# Side-chain replacements in an antibody against a methionine sulfoxide reductase

The target is a peptide methionine sulfoxide reductase from Croceibacter, possibly just one domain of it.

Target sequence: MQLKQLIDSIPKGFSKTVYKSQTYSLIKTTYNTGDSIKIFAEELGGTDVISANIYSLNSNYILKPCEMPKQKVLNFLNHKQDF

Starting antibody Fv: VH: EVQLVESGGGLVQPGGSLRLSCAASGFTDGLPGMNWVRQAPGKGLEWVGEIFKFPDDGTTHYAESVKGRFTISRDDSKNSLYLQMNSLKTEDTAVYYCARFIDTVGVTDPELLDEDPWGQGTTVTVSS VL: DIVMTQTPLSLSVTPGQPASISCKSSQSVEAENGTIFLNWVLQKPGQSPQRLIYEGSNRLSGVPDRFSGSGSGTDFTLKISRVEAEDVGVYYCMQDDYPITFGQGTKLEIK

Computed backbone of the complex, before any changes:
């Protein structure tokens, strides 16, 4: 699935999702009329964090994780299961 | 026509400071992401760090070798990128390039990648 | 940090003949969904670097189709099907997962 579809499927603001059998809080914040997006997820009852910025550039989304591997963020986005 | 021009290189003593500039022209996208890459004499390329546009003047990331000593900043009103280098060491001697790398994860329009330029470089020499 | 190891470090090729450059990473540069973070960069003599290949195998605009990238996981290859004089320079593999790292470079010369 393309990154744009994965990000657009996340509701703005707070939501919950399941990743690797753990529940995560997930916050999507939009800036600059949608040109900049931040996602932030925290493992409830654990210590795992997913944090990334996404920029919209000529209708393309560019993924910039917050000091963590792109692999980590992509694995979360592709394998999370929404309720 | 997109162009990147670095300036501010020179000779400096170990422990000293230097500020590099990168002036951009011809870009239509507001310079969302920019990088510094360096090349020591006779050596390969080494990524120094990046800055991405965000409402708060950008998110920065640094290579471990420069973290805490180097600071990247931007001035969007001048289409300019800066590298402040403090506590310089002889191993920081290099040609410093600014470059626009577009991360390709999520790119569906390959024309976005046509604007992937590097500047000509500016030389920093750290020597006693 | 992901260490990128290139072989050979130097390559001398007769014009019109193929060339092949290997890049091996110390960790996978491929996400579980198959996204590849491997790029090839060329620095021609006296010039600034330029990206040739992104995501393992995709050519940037203007890059001739005699250049091809392949590989997965930790093992990647850049091939030039017929080397031309304009292809001389130093070729770097670069992974753009965090933090960005380059291989040592492979110098391509015409003999």
């Amino acid at each position: 699935m393309q990154l744009k579809q994965l990000i657009d499927s996340i509701p703005k603001g707070f939501s919950k999702t399941v990743y690797k059998s753990q529940t995560y809080s997930l916050i999507k914040t939009t800036y600059n009329t949608g040109d900049s997006i931040k996602i932030f997820a925290e493992e409830l009852g654990g210590t795992d964090v997913i944090s990334a910025n996404i920029y919209s550039l000529n209708s393309n989304y560019i993924l910039k994780p917050c000091e963590m591997p792109k692999q980590k963020v992509l694995n979360f986005l592709n394998h999370k299961q929404d309720f | 026509e997109v162009q990147l021009v670095e300036s501010g290189g020179g000779l400096v003593q170990p422990g000293g400071s230097l500020r590099l500039s990168c002036a951009a022209s011809g870009f239509t996208d507001g310079l969302p992401g920019m990088n510094w890459v360096r090349q020591a004499p006779g050596k390969g390329l080494e990524w120094v760090g990046e800055i991405f546009k965000f409402p708060d003047d950008g998110t920065t990331h640094y290579a471990e070798s420069v973290k805490g000593r180097f600071t990247i900043s931007r001035d969007d009103s001048k289409n300019s990128l800066y590298l402040q280098m403090n506590s310089l060491k002889t191993e920081d001697t290099a040609v410093y390039y600014c470059a626009r790398f577009i991360d390709t994860v999520g790119v569906t329009d390959p024309e976005l990648l046509d604007e992937d330029p590097w500047g000509q470089g500016t030389t920093v020499t750290v020597s006693s | 940090d992901i260490v990128m190891t290139q072989t050979p470090l130097s390559l001398s090729v007769t014009p019109g003949q193929p060339a092949s450059i290997s890049c091996k990473s110390s960790q996978s540069v491929e996400a579980e969904n198959g996204t590849i973070f491997l790029n090839w960069v060329l620095q021609k003599p006296g010039q600034s670097p330029q990206r040739l290949i992104y995501e393992g195998s995709n050519r940037l605009s203007g890059v001739p189709d005699r250049f091809s990238g392949s590989g997965s996981g930790t093992d990647f290859t850049l091939k030039i099907s017929r080397v031309e004089a304009e292809d001389v320079g130093v070729y770097y593999c670069m992974q753009d997962d965090y933090p960005i790292t380059f291989g040592q470079g492979t110098k391509l010369e015409i003999k």

The site spans target strands carrying Tyr31, Tyr55 and Lys64, and a helix carrying Lys70, Gln71, Leu74 and Asn78. HC and LC denote the antibody's heavy and light chains, each numbered sequentially; residues without either label belong to the target. All structures and changes in binding are predictions, not measurements.

## Trial 1: LC N33D

Q: LC Asn33, in CDR-L1, rests against Asn78. What happens when its amide becomes an acid?

A: The replacement is predicted to be deleterious, so the starting design remains the running best. No reliable pose emerges to explain why.

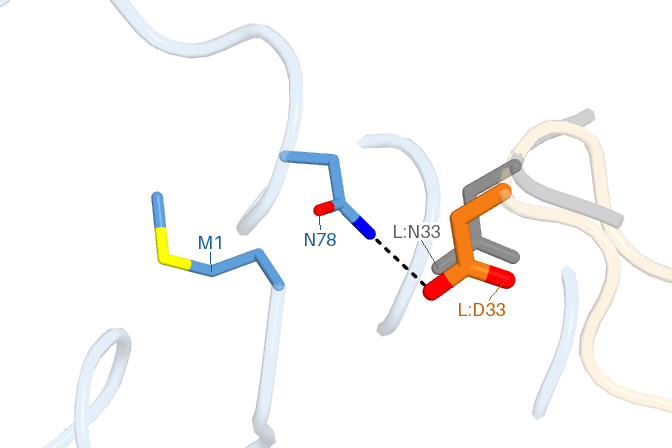
LC N33D is shown with Met1 and Asn78, with the old side chain gray, the new one orange and target residues blue. Dashes in these pictures mark polar contacts in a single prediction; the text goes by what most predictions agree on, which may be fewer bonds.

## Trial 2: HC D103S + LC F37M

Q: HC Asp103, in CDR-H3, touches Ile62 and forms salt bridges with Lys64 and Lys70. LC Phe37 lies against Lys70, Gln71 and Leu74. How do serine and methionine compare?

A: The pair is predicted to be strongly deleterious and is dropped. The pose is uncertain. Losing the charge that pairs with the lysines is a plausible cause, though the missing ring may also matter.

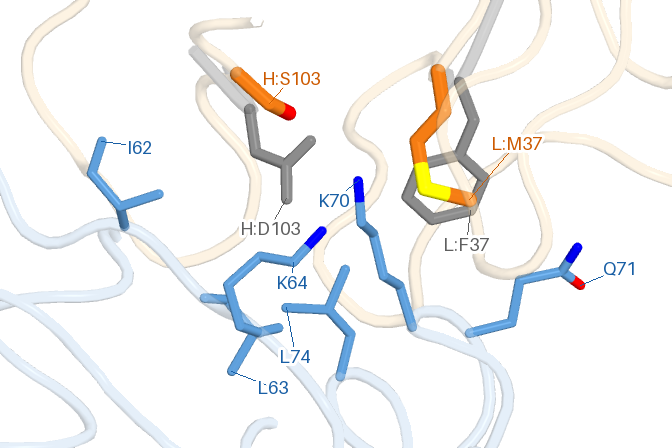
HC D103S + LC F37M is overlaid on the earlier pose near Lys64, Lys70 and Gln71.

## Trial 3: HC E50Q + LC T35F

Q: HC Glu50, in CDR-H2, forms a salt bridge with Lys64, while LC Thr35 touches Leu74. What follows from neutralizing one and enlarging the other?

A: A strongly deleterious effect is predicted, and neither is kept. Without a dependable pose, lost charge pairing and crowding at the helix are both possible explanations.

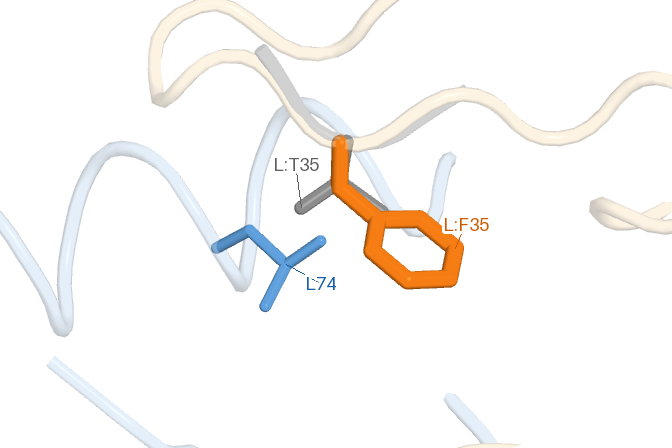
LC T35F is overlaid on the earlier pose beside Leu74.

## Trial 4: HC F54Y+L112M

Q: HC Phe54, in CDR-H2, meets Tyr31, Ser36, Asn53 and Tyr55. HC Leu112, in CDR-H3, meets Leu57, Asn58 and Asn60. How do conservative replacements fare?

A: They are predicted to be deleterious and are discarded. Their contacts cannot be placed reliably; the added hydroxyl or the more flexible methionine might fit less well.

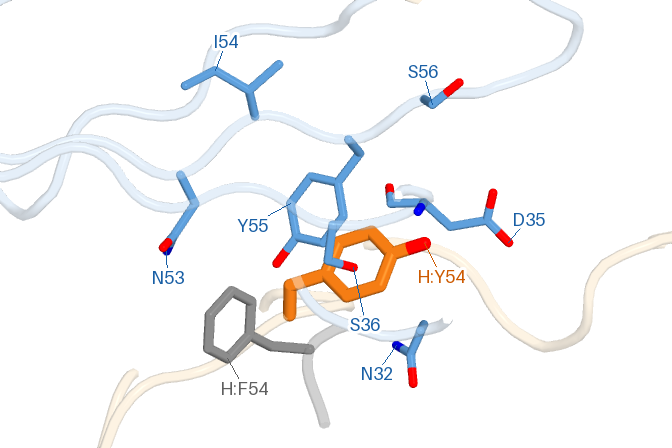
HC F54Y is superimposed on the earlier pose near Ser36, Asn53 and Tyr55.

## Trial 5: LC V29I+N33D

Q: In CDR-L1, LC Val29 grazes Gln71 and LC Asn33 rests on Asn78. What does isoleucine do in combination with aspartate?

A: The combination is predicted to be strongly beneficial and becomes the running best. LC Asp33 hydrogen-bonds to Asn78, and backbone hydrogen bonds appear from HC Val105 to Leu63 and HC Phe54 to Asn53. Since LC N33D alone was unfavorable, LC Ile29 makes the difference, by itself or with the aspartate. It still only grazes Gln71, so it may act by shaping the loop.

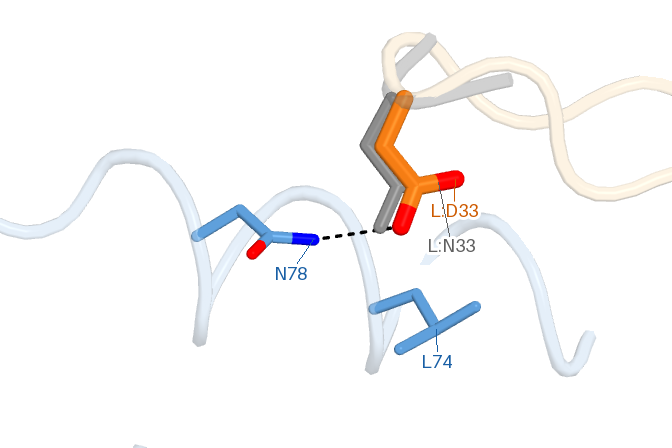
LC N33D appears with Leu74 and Asn78.

## Trial 6: LC E32Y

Q: LC Glu32 lies against the helix, hydrogen-bonding to His79 and, through its backbone, to Asn75. How does tyrosine do here?

A: It is predicted to be strongly deleterious, and glutamate stays. No trustworthy pose results, but a bulky, neutral ring may be unable to reproduce those polar contacts.

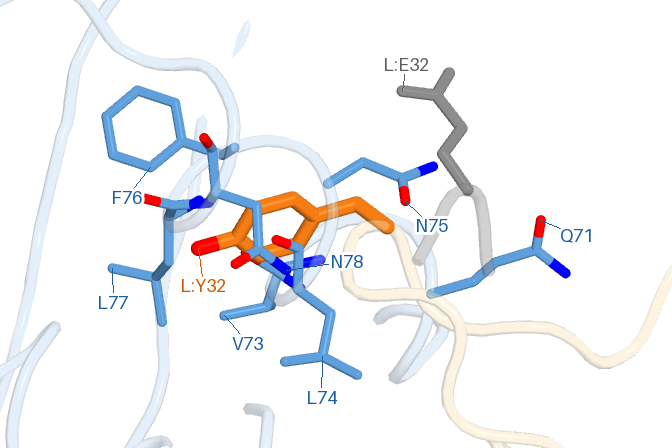
LC E32Y is overlaid on the earlier pose near Gln71, Asn75 and Asn78.

## Trial 7: LC F37Y

Q: LC Phe37, in CDR-L1, sits against Lys70 and Gln71. What does adding a hydroxyl do?

A: The predicted effect is strongly deleterious, so phenylalanine is retained. The new contacts are uncertain; the hydroxyl perhaps lacks room or a hydrogen-bond partner.

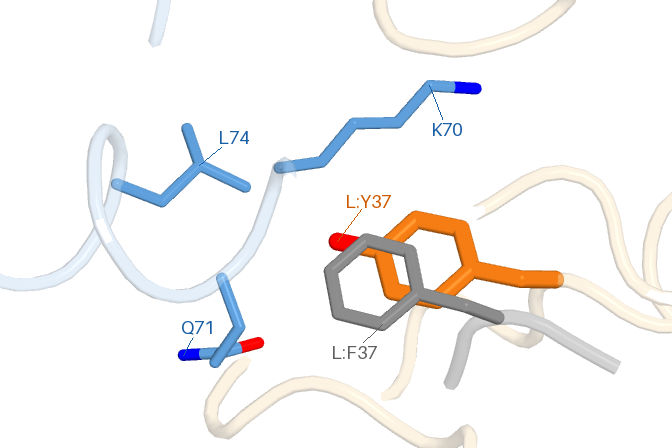
LC F37Y is shown with Lys70, Gln71 and Leu74.

## Trial 8: HC P55G+G106D

Q: HC Pro55, in CDR-H2, touches Tyr31. HC Gly106, in CDR-H3, brushes Leu3, Asn60, Tyr61 and Ile62. What comes of adding flexibility to one loop and charge to the other?

A: The pair is predicted to be strongly deleterious and is set aside. The antibody adopts a different pose, with HC Gly55 skimming Pro69 and HC Asp106 forming a salt bridge with Lys38. That bridge apparently cannot compensate for the lost arrangement.

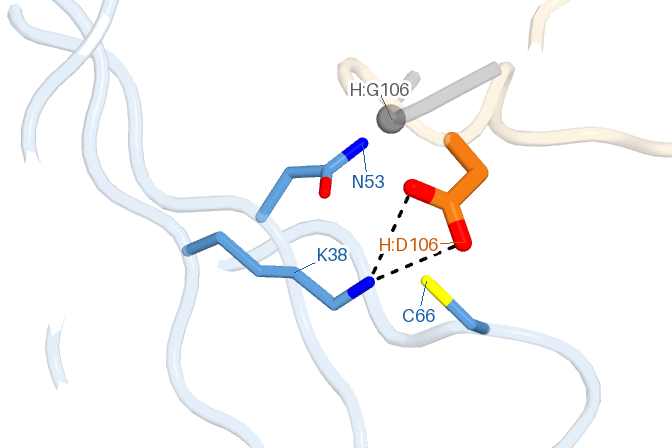
HC G106D appears with Lys38, Asn53 and Cys66, the old binder overlaid on the new pose.

## Trial 9: HC V105G

Q: HC Val105, in CDR-H3, nestles against Leu63 and Leu74 and shares a backbone hydrogen bond with Leu63. What if its side chain is removed?

A: Removal is predicted to be strongly deleterious, so valine stays. Glycine hardly reaches Leu74, the pose shifts, and HC hydrogen bonds to Asn53 and Glu67 disappear. Valine probably anchors the loop on the hydrophobic leucines while restraining its backbone.

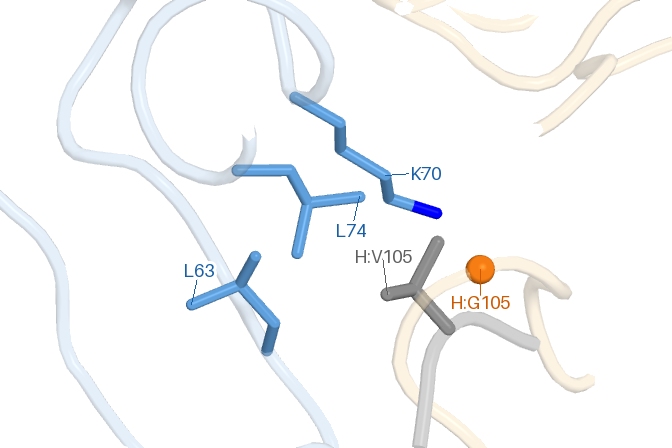
HC V105G is shown with Leu63, Lys70 and Leu74.

## Trial 10: HC G33E+P55H

Q: HC Gly33, in CDR-H1, has no stable target contact, and HC Pro55 leans on Tyr31. What do glutamate and histidine change?

A: Together they are predicted to be beneficial, giving a new running best. HC Glu33 forms a salt bridge with Lys64 and a hydrogen bond with Tyr55, while HC His55 keeps the Tyr31 contact. Hydrogen bonds to Asn53 and Glu67 are lost elsewhere. The added charge pairing may outweigh those losses, but neither replacement is tested alone.

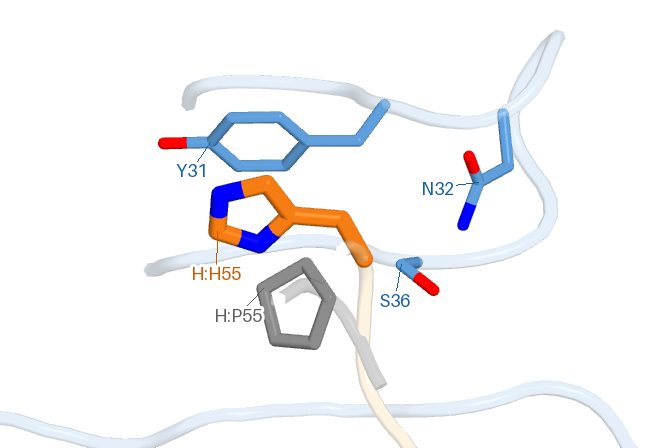
HC P55H appears with Tyr31, Asn32 and Ser36, the old binder overlaid on the new pose.

## Trial 11: LC A31L+D33N

Q: LC Ala31 touches Gln71, and LC Asp33 hydrogen-bonds to Asn78. What results from enlarging the first and returning the second to asparagine?

A: This is predicted to be deleterious and is not carried forward. LC Leu31 reaches Leu74 as well as Gln71, but LC Asn33 merely brushes Asn78 and LC Glu32 loses Asn75. Extra hydrophobic contact seems not to repay the lost hydrogen bonds.

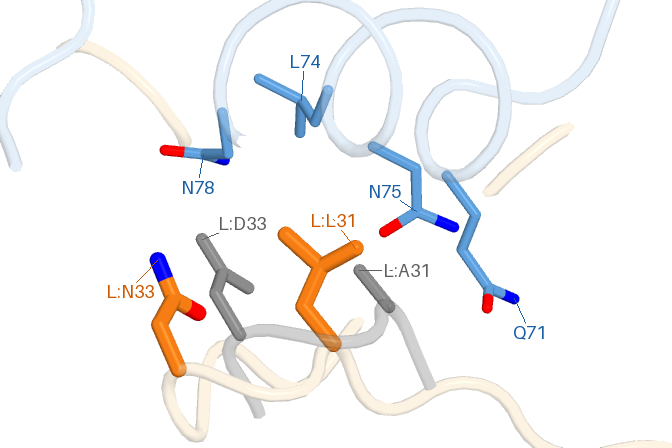
LC A31L+D33N is shown with Gln71, Leu74, Asn75 and Asn78.

## Trial 12: HC F52Y

Q: HC Phe52, in CDR-H2, lies against Asn53, Tyr55 and Lys64. What does a hydroxyl do on this ring?

A: It is predicted to be roughly neutral, leaving the running best unchanged. Tyrosine preserves the contacts and adds a hydrogen bond to Asn53, which may only offset the cost of taking the hydroxyl out of water.

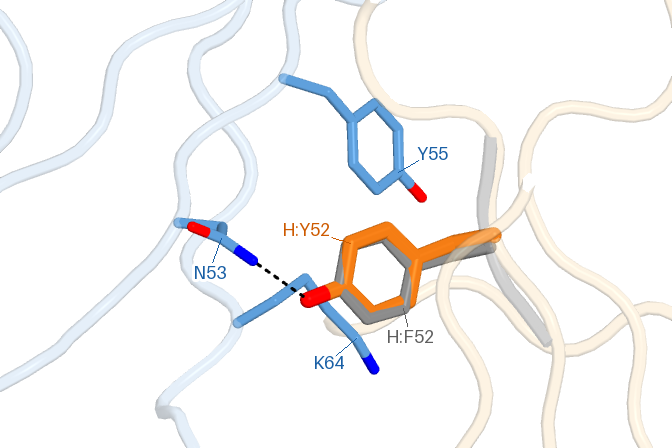
HC F52Y appears with Asn53, Tyr55 and Lys64.

## Trial 13: HC G106H

Q: HC Gly106 makes only glancing contact with Leu3, Asn60 and Tyr61. How does histidine compare?

A: Histidine is predicted to be beneficial and joins the running best. It settles against Gln2, Leu3 and Leu74 and hydrogen-bonds to the Leu3 backbone; HC Val105 now reaches Leu3 too. A ring that can both pack and hydrogen-bond likely suits this partly polar patch at the target's N-terminus.

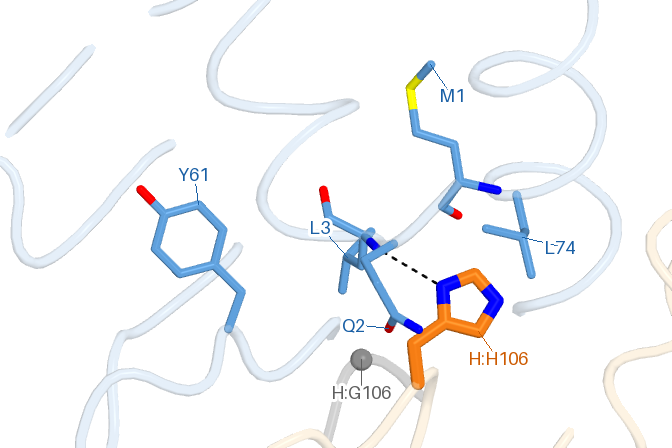
HC G106H is shown with Gln2, Leu3 and Leu74.

## Trial 14: LC D97L

Q: LC Asp97, in CDR-L3, touches Pro69 and hydrogen-bonds to Gln71 and to the backbone of Lys70 and Gln71. What happens with similarly shaped leucine?

A: A strongly deleterious result is predicted, and aspartate stays. The pose changes, leaving leucine loosely near Leu57, Ile62 and Lys64. Aspartate probably caps the start of the helix by accepting backbone hydrogen bonds, which a hydrocarbon side chain cannot do.

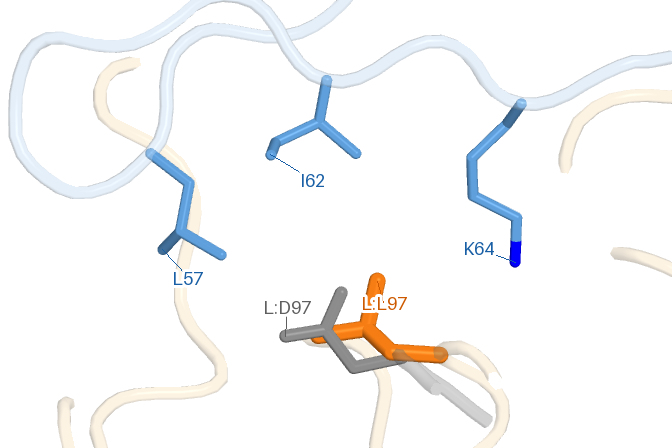
LC D97L appears with Leu57, Ile62 and Lys64, the old binder overlaid on the new pose.

## Trial 15: HC D103E+H106I

Q: HC Asp103 pairs with Lys64 and Lys70, while HC His106 contacts Gln2, Leu3 and Leu74. How do a longer acid and a branched hydrocarbon fare?

A: They are predicted to be strongly deleterious and are dropped. HC Glu103 keeps the salt bridges, but HC Ile106 only skims Gln2, and HC Val105 loses Leu3 and Leu63. Losing histidine may be responsible, though the longer acid could also displace the loop.

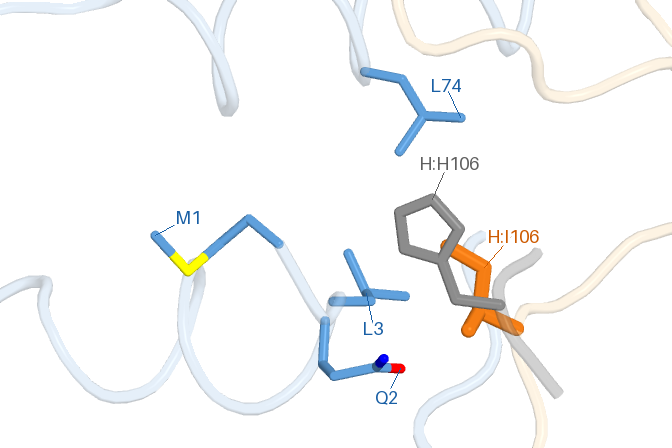
HC H106I is shown with Gln2, Leu3 and Leu74.

## Trial 16: HC V105S+H106S

Q: HC Val105 contacts Leu3, Leu63, Lys70 and Leu74, and HC His106 meets Gln2, Leu3 and Leu74. What if both become serine?

A: The predicted outcome is strongly deleterious, so the running best stands. HC Ser105 scarcely reaches Leu63 and Lys70, and HC Ser106 touches Leu3 without the hydrogen bond. Small polar side chains probably cover the leucine patch poorly.

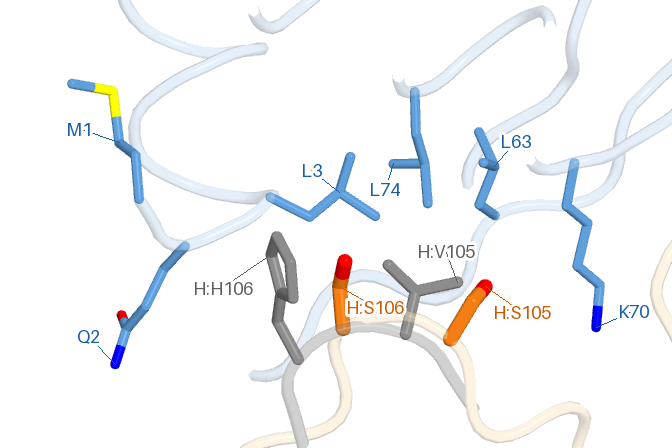
HC V105S+H106S appears with Leu3, Leu63, Lys70 and Leu74.

## Trial 17: HC F52E+H55I

Q: HC Phe52 rests on Asn53, Tyr55 and Lys64, and HC His55 on Tyr31. What comes of another acid near Lys64, together with isoleucine?

A: The pair is predicted to be strongly deleterious and is not kept. The pose is unresolved. Since tyrosine was tolerated at HC position 52, losing the aromatic ring is a plausible cause, but HC H55I may contribute.

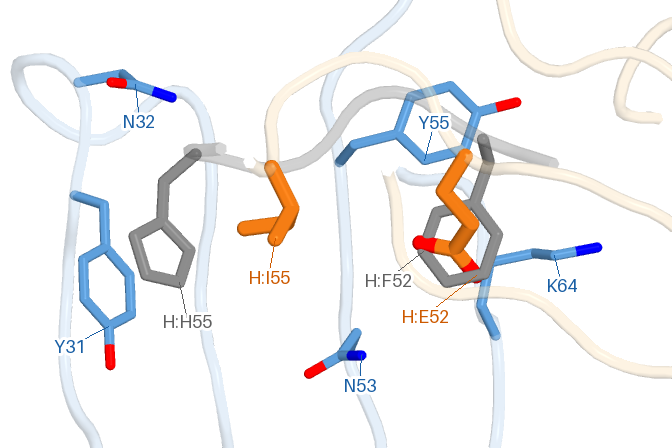
HC F52E+H55I is overlaid on the earlier pose near Tyr31, Asn53, Tyr55 and Lys64.

## HC G33E+P55H+G106H + LC V29I+N33D

The overall best design combines the replacements from trials 5, 10 and 13, which together are predicted to be strongly beneficial relative to the start.

Final sequence: VH: EVQLVESGGGLVQPGGSLRLSCAASGFTDGLPEMNWVRQAPGKGLEWVGEIFKFHDDGTTHYAESVKGRFTISRDDSKNSLYLQMNSLKTEDTAVYYCARFIDTVHVTDPELLDEDPWGQGTTVTVSS VL: DIVMTQTPLSLSVTPGQPASISCKSSQSIEAEDGTIFLNWVLQKPGQSPQRLIYEGSNRLSGVPDRFSGSGSGTDFTLKISRVEAEDVGVYYCMQDDYPITFGQGTKLEIK

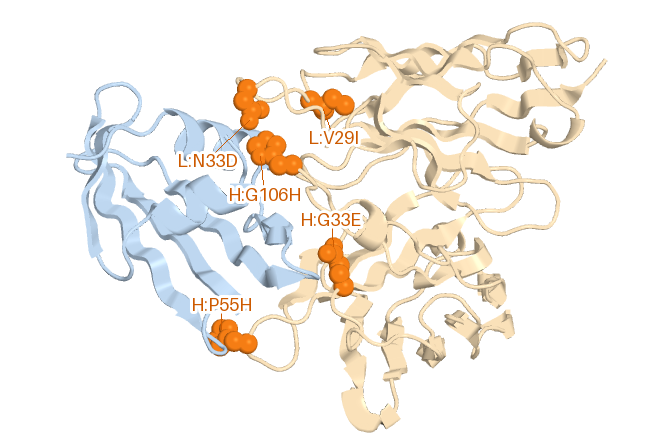
The final complex shows the target in pale blue, the binder in pale orange and the replaced side chains as orange spheres.

## What this target wants from a binder

The predictions favor acids facing the target's lysines: HC Glu33, HC Glu50 and HC Asp103 at Lys64, and HC Asp103 and LC Asp96 at Lys70. Along the helix they favor hydrogen-bonding acids at LC positions 97 and 32, with LC Asp33 favored when accompanied by LC Ile29.

They also favor hydrophobic HC Val105 on the patch formed by Leu3, Leu63 and Leu74, with HC His106 reaching the N-terminus. HC position 52 accepts phenylalanine or tyrosine, whereas LC position 37 prefers phenylalanine.

The predictions argue against shrinking HC Val105, trading the helix-facing acids for hydrophobic or aromatic residues, and assuming that a conservative replacement is harmless. New contacts appear most useful when the existing anchors stay in place.